The binder covers a mostly helical surface of a carboxymuconolactone decarboxylase-like domain-containing protein, where nonpolar patches lie beside charged side chains. All structures and binding effects described here are computed, not measured.

Target sequence: MLKARMKNPAMVIPDVMQPIYALIGAVKKSGVPARTLELVHLRASQINGCGFCVDIGAREMKKAGETDERVFAVAAWRETPYFTDAERAALALAEAATRLSDRADPVPDDVWEEAARHYDEPALAALTLQIALTNLFNRFNVTTRQIAGSARLDARAENR

Starting nanobody: EVQLVESGGGLVQPGGSLRLSCAASGRTSSKYFWAWYRQAPGKGRELVAGITPGDRTLYADSVKGRFTISRDNAKNTLYLQMNSLRPEDTAVYYCAAFDEDDWFAFLRGGLYGGYWGQGTLVTVSS

The predicted pose of the binder on its target:
Amino acid sequence: MLKARMKNPAMVIPDVMQPIYALIGAVKKSGVPARTLELVHLRASQINGCGFCVDIGAREMKKAGETDERVFAVAAWRETPYFTDAERAALALAEAATRLSDRADPVPDDVWEEAARHYDEPALAALTLQIALTNLFNRFNVTTRQIAGSARLDARAENR
Amino acid sequence: EVQLVESGGGLVQPGGSLRLSCAASGRTSSKYFWAWYRQAPGKGRELVAGITPGDRTLYADSVKGRFTISRDNAKNTLYLQMNSLRPEDTAVYYCAAFDEDDWFAFLRGGLYGGYWGQGTLVTVSS
């Protein structure tokens, strides 16, 4: 049976919930489209192997009206026609900023300059914050081995 | 099979007050996040106020000091006392409950997961 190592750190340290909520709110107020924020979340989560985050992110995208094609293709977005130039720039930024340890100069000028063609300074700050927040969530969940969906499935099945 | 039913919505003048109620039935748990969300026309659904499994309350900045969330465990009822109402508080208000493992969906205001009521309309207009 799959089992988490412990309760999610956010449940153990409840003081973290209000600050995280405030940061999520700050990103949402930026004017960056919600669709773009979800693409960034899903891609960073895939790179970090966060099953909990990938499950939630993909399901939220579907409930928000995203097509199967776009959700399925996020991991390989470069080779698909489903994303705008602005979305592709945000995805490239998310990948580079998530893979900081992979190389020297991990977010190279061409990635940054392409993002800057589509997003102004407040939007770039919000994208950067979204990536950082996603990586925070990924680390909480992956380190403690949080299992996607299992508690909700048990609760729903038992109530039926 | 948690069923949630909201009541108490209506038309109110700016500066007025309303108290929303959410009756919970079926299998309830002290381990749930309990929350009020709202959705204004053309806007996304947002968390307005919540009670965590550890009895902490959270509020959106826009409602702090004006709204109070509370729960009566004996009656299985969640309340939202709304004072000093403004036209921008106009929205459909939803009661919701999330399993304690769904803190992420709770904070994001996600549509996936949780138990939801049908909503009650609050209109703040002179």

Numbering is sequential along each chain, not by an antibody scheme, and residues belong to the binder unless marked as the target's. The binding loops CDR1 and CDR2 sit near target M11 and M17, while CDR3 reaches across to target E38 and E60. Each design is built on the template, the best design so far.

## Design 1

Q: Will F104Y and R108T let the binder engage the target more strongly?

A: No, it is predicted to engage about as strongly, so the template stays. In CDR3, Y104 keeps the packing on target H41, I56 and F137 and adds a hydrogen bond to that histidine. T108 trades a salt bridge with target E38 for contact with target I24. Gains and losses may cancel.

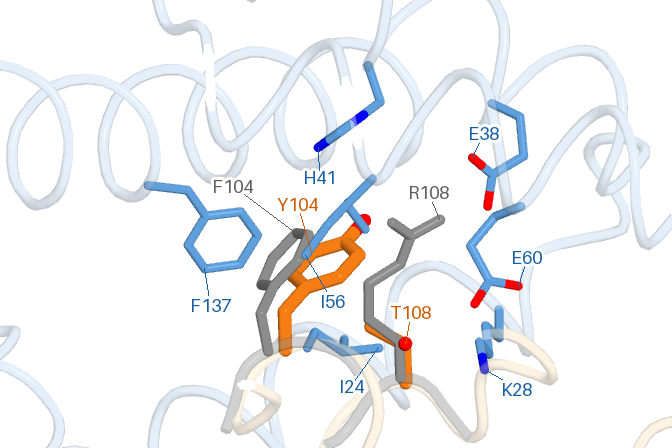
F104Y and R108T near target E38, H41 and F137, with old side chains gray, new ones orange and target residues blue. These views use one predicted model apiece and draw its polar contacts as dashes; the discussion ignores those that don't recur across predictions.

## Design 2

Q: Judge the Y32H and D102Q variant: does binding drop?

A: No, predicted binding holds steady, and neither replacement is kept. CDR1 position 32 makes no lasting contact either way. Q102 loses CDR3's salt bridge to target R152, while E100 picks up target M11, suggesting that the bridge is dispensable.

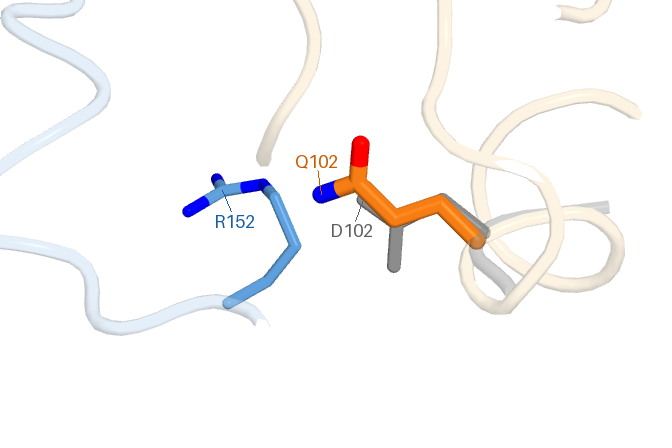
D102Q beside target R152.

## Design 3

Q: How does a binder with F33N, L58I, F104Y and Y112H compare with the template?

A: It probably underperforms, and is set aside. Polar N33 gives up most of CDR1's packing on target M11 and M17. In CDR3, H112 keeps target R59 but loses target I56, E60 and K63. These losses may outweigh the extra packing by I58 and Y104.

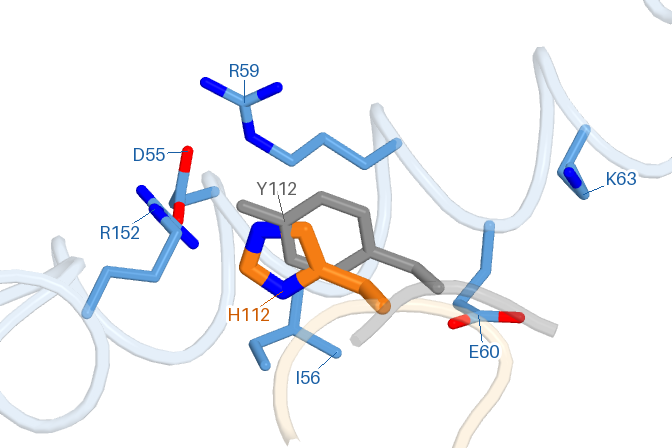
Y112H near target I56, R59, E60 and K63.

## Design 4

Q: What is the binding consequence of F33W, W103Y, F104Y and G113W?

A: Greatly reduced binding is predicted, so the template stands. In the template, F33 and W103 both rest on target M17, and G113 has no stable contact. The new tryptophans may crowd the interface, but the variant cannot be placed reliably, so contacts offer no explanation.

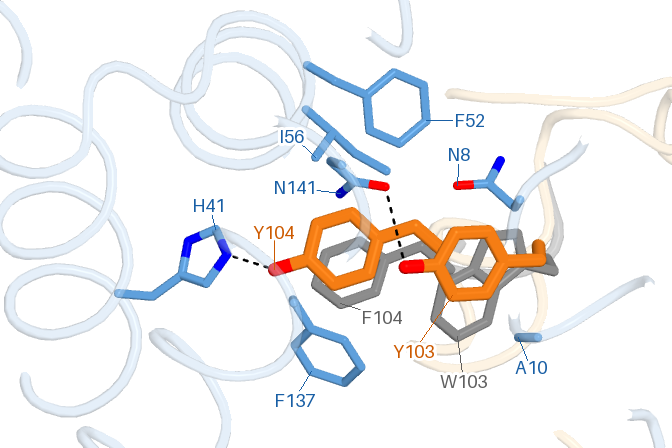
F104Y and W103Y with target N8, A10, H41 and F137.

## Design 5

Q: Would D99R and W103V strengthen the binder's grip?

A: Yes, the modelled grip strengthens, and this becomes the template. In CDR3, R99 reaches target A151, where aspartate had no steady partner. V103 keeps target N8, A10 and M17 and adds target M11. The smaller valine may make room for F104, which shifts from target H41 and I56 toward target N8, A10 and F140.

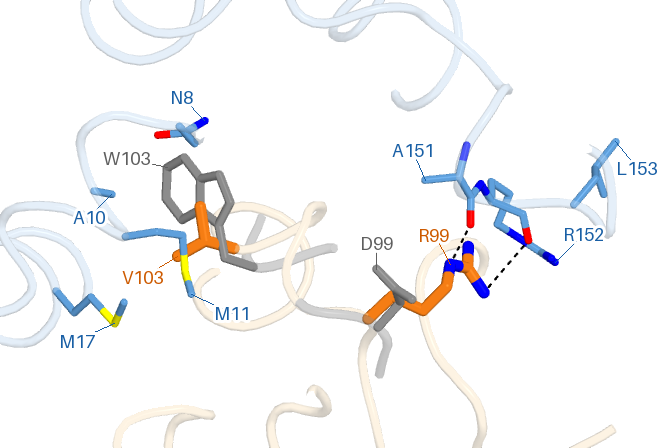
W103V and D99R near target N8, M11, M17 and A151.

## Design 6

Q: Can I order D101Q with F104R without worrying about losing binding?

A: No, binding is expected to fall sharply, and the pair is dropped. In the template, D101 only grazes the target, while F104 nestles among target A10, F137 and F140. A charge may be poorly accommodated there, but without a dependable model of the complex, neither replacement can be blamed alone.

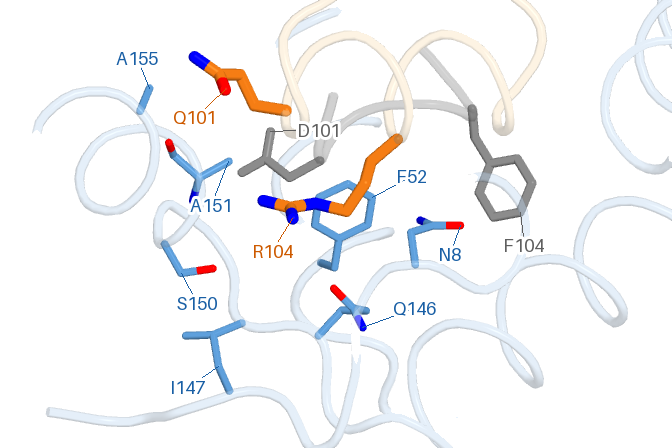
F104R and D101Q with target N8, F52 and A151.

## Design 7

Q: Will Y59T and F104L make the binder engage more strongly?

A: No, less strongly by prediction, so neither is kept. T59 in CDR2 preserves the backbone hydrogen bond to target Q18. L104 retains only target F137 from the ring's partners, suggesting that leucine fills this space less well.

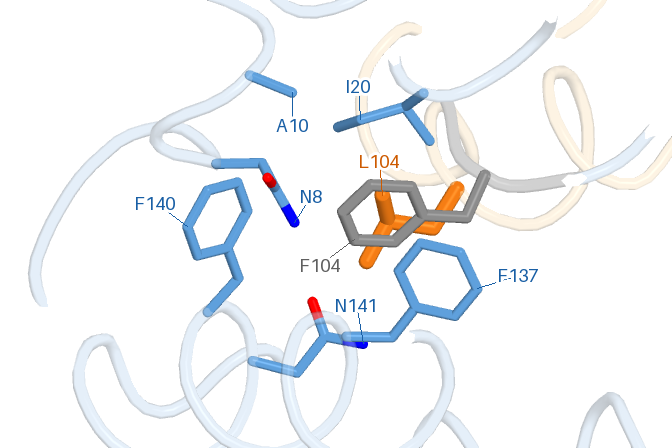
F104L near target N8, A10, F137 and F140.

## Design 8

Q: Judge R56T with A105L: does binding drop?

A: No, computed binding holds steady, and the template remains. T56 loses CDR2's salt bridge to target D15 and most contact with target P14. L105 merely brushes target I56 and E60, where alanine had no steady contact. The bridge appears to contribute little.

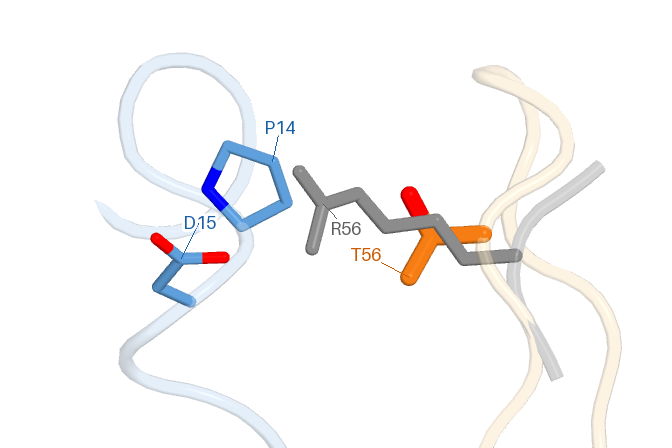
R56T beside target P14 and D15.

## Design 9

Q: How do T52L, G54S, F104R and R108T affect the binder relative to the template?

A: It probably outperforms the template, and all four carry forward. R104 leaves phenylalanine's site near target A10, forming a salt bridge with target E38 and a hydrogen bond to target H41 while still touching target F137. T108 gives up its predecessor's bridge to that glutamate but keeps target I24. In CDR2, position 52 moves from target M17 to target P14, and S54 has no steady partner.

Given Design 6, arginine may suit position 104 only once R108 stops competing for target E38, though no design isolates this.

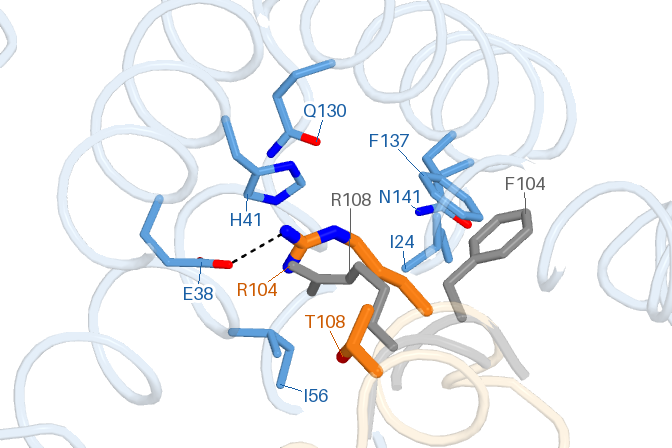
F104R and R108T near target I24, E38, H41 and F137.

## Design 10

Q: In summary, what do D101Q and D102N do to binding?

A: Enhanced binding is predicted, making this the template. Q101 packs against target F52 as aspartate did, while N102 exchanges that ring for a hydrogen bond to the backbone of target A151. Y115 also gains target L153. Neutral amides may suit this partly nonpolar patch better than adjacent negative charges.

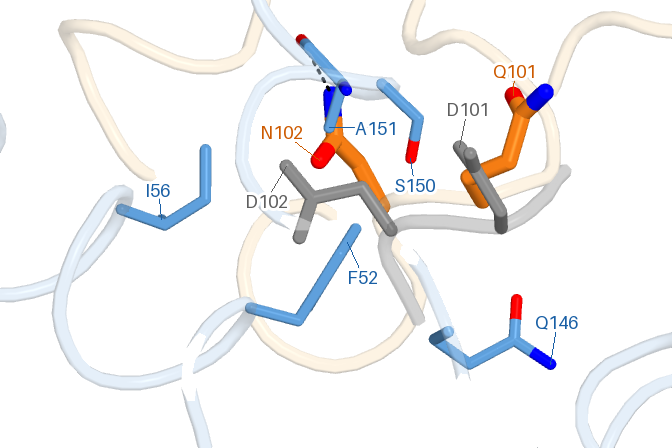
D101Q and D102N near target F52 and A151.

## Design 11

Q: Would Q101S and Y115T tighten the grip?

A: No, predicted binding stays roughly where it was, as does the template. These smaller CDR3 side chains largely withdraw from target F52 and L153. New contacts, Y32 with target L153 and R99 with target R152, may compensate.

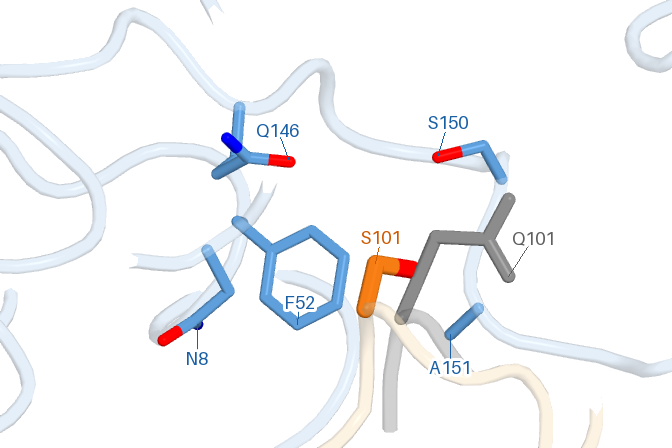
Q101S near target N8, F52, Q146 and S150.

## Design 12

Q: Can I order S29I, F33I, S54D and R56T without losing binding?

A: Yes, binding is expected to hold steady, though the template is unchanged. I33 keeps target M11 but loses target M17, and T56 keeps target P14 without the salt bridge. Positions 29 and 54 make little or no contact before or after. A nonpolar side chain may be enough at 33.

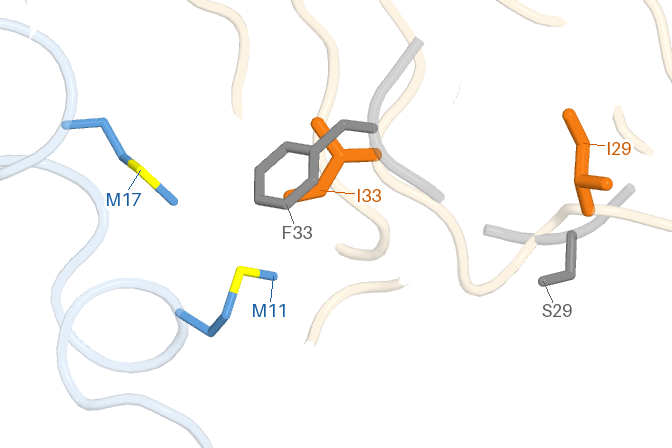
F33I and S29I with target M11 and M17.

## Design 13

Q: Will L58H and L111V let the binder engage more strongly?

A: No, modelled engagement weakens, and both are discarded. L58 lies against target M17, Q18 and Y21, whereas the more polar histidine only skims that helix. In CDR3, the shorter V111 keeps the backbone hydrogen bond to target E60 but misses target K63. Either loss could matter.

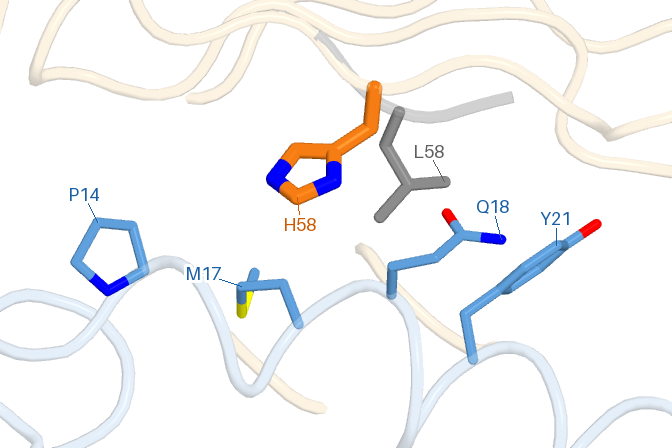
L58H near target P14, M17, Q18 and Y21.

## Design 14

Q: Judge the R56T and L111E variant: does binding drop?

A: Yes, it is predicted to drop, so the template stays. T56 again loses the bridge to target D15. E111 keeps its backbone bond but loses leucine's packing on target K63, forming no salt bridge in return. Since R56T is tolerated in Designs 8 and 12, L111E is the likelier cause.

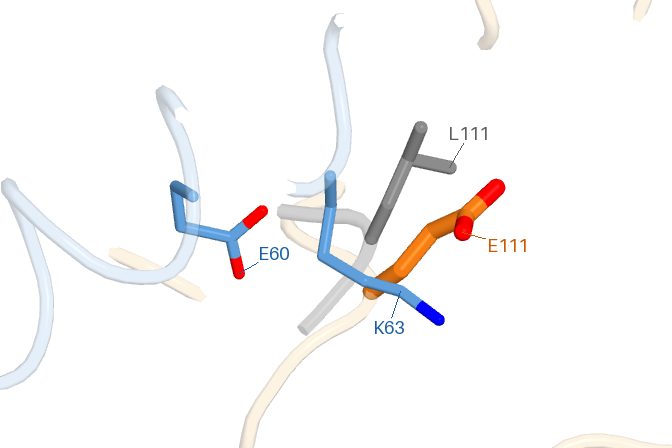
L111E beside target E60 and K63.

## Design 15

Q: How does the R56Y, E100R, R104H and G110H variant rate against the template?

A: It probably underperforms by a wide margin, and is not kept. H104 still touches target H41 and F137 but lacks arginine's salt bridge and hydrogen bond, a plausible cost. N102 and G113 also lose hydrogen bonds. Y56 packing on target P14 and D15, R100 on target M11, and H110 bonding to target E38 apparently cannot compensate.

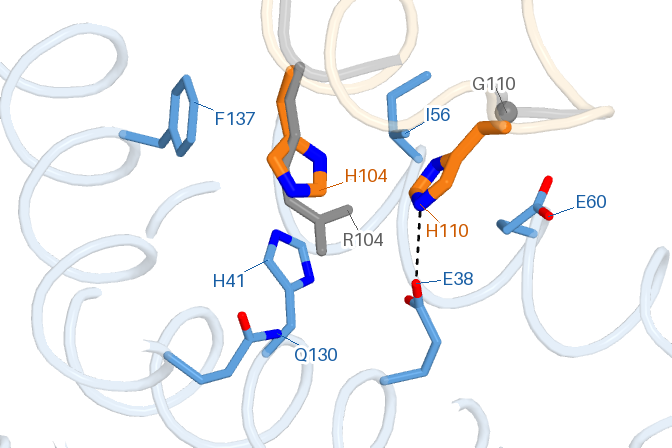
R104H and G110H near target E38, H41, E60 and F137.

## Design 16

Q: What is the binding consequence of R56N and V103I?

A: Essentially unaltered binding is predicted, and the template stands. N56 loses the salt bridge and only grazes target P14 and D15. I103 keeps valine's partners and adds target A10, so either branched side chain seems to fit.

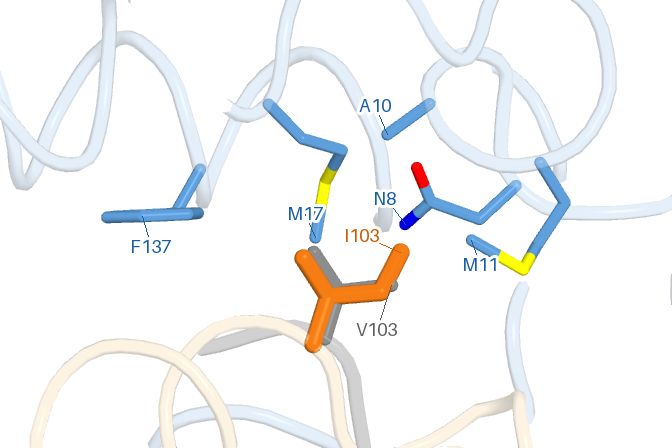
V103I near target N8, A10, M11 and M17.

## What the target favors

The best overall is Design 10, predicted to bind far better than the start, with a confidently modelled interface. It carries T52L, G54S, D99R, D101Q, D102N, W103V, F104R and R108T.

Final sequence: EVQLVESGGGLVQPGGSLRLSCAASGRTSSKYFWAWYRQAPGKGRELVAGILPSDRTLYADSVKGRFTISRDNAKNTLYLQMNSLRPEDTAVYYCAAFREQNVRAFLTGGLYGGYWGQGTLVTVSS

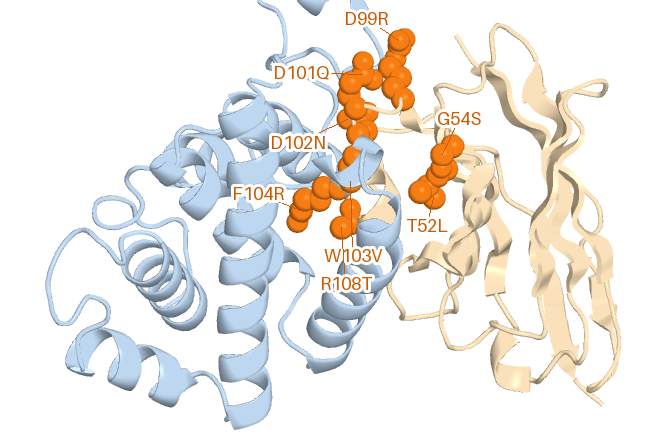
The final complex, with the target pale blue, the binder pale orange and side chains that differ from the start as orange spheres.

The predictions favor nonpolar cover over target M11, M17 and Y21, supplied by F33, L58, V103 and L107. They favor R104 against target E38 and H41 when accompanied by T108, and neutral polar residues at 101 and 102 near target F52 and A151. Along the target helix bearing E60 and K63, they favor L111 and Y112, which combine packing with backbone hydrogen bonds. Position 56 appears tolerant.

They disfavor polar replacements at 33 and 58, valine or glutamate at 111, histidine at 104 or 112, leucine at 104, and arginines at both 104 and 108. Each caution is an inference, because these replacements all come in combination with others.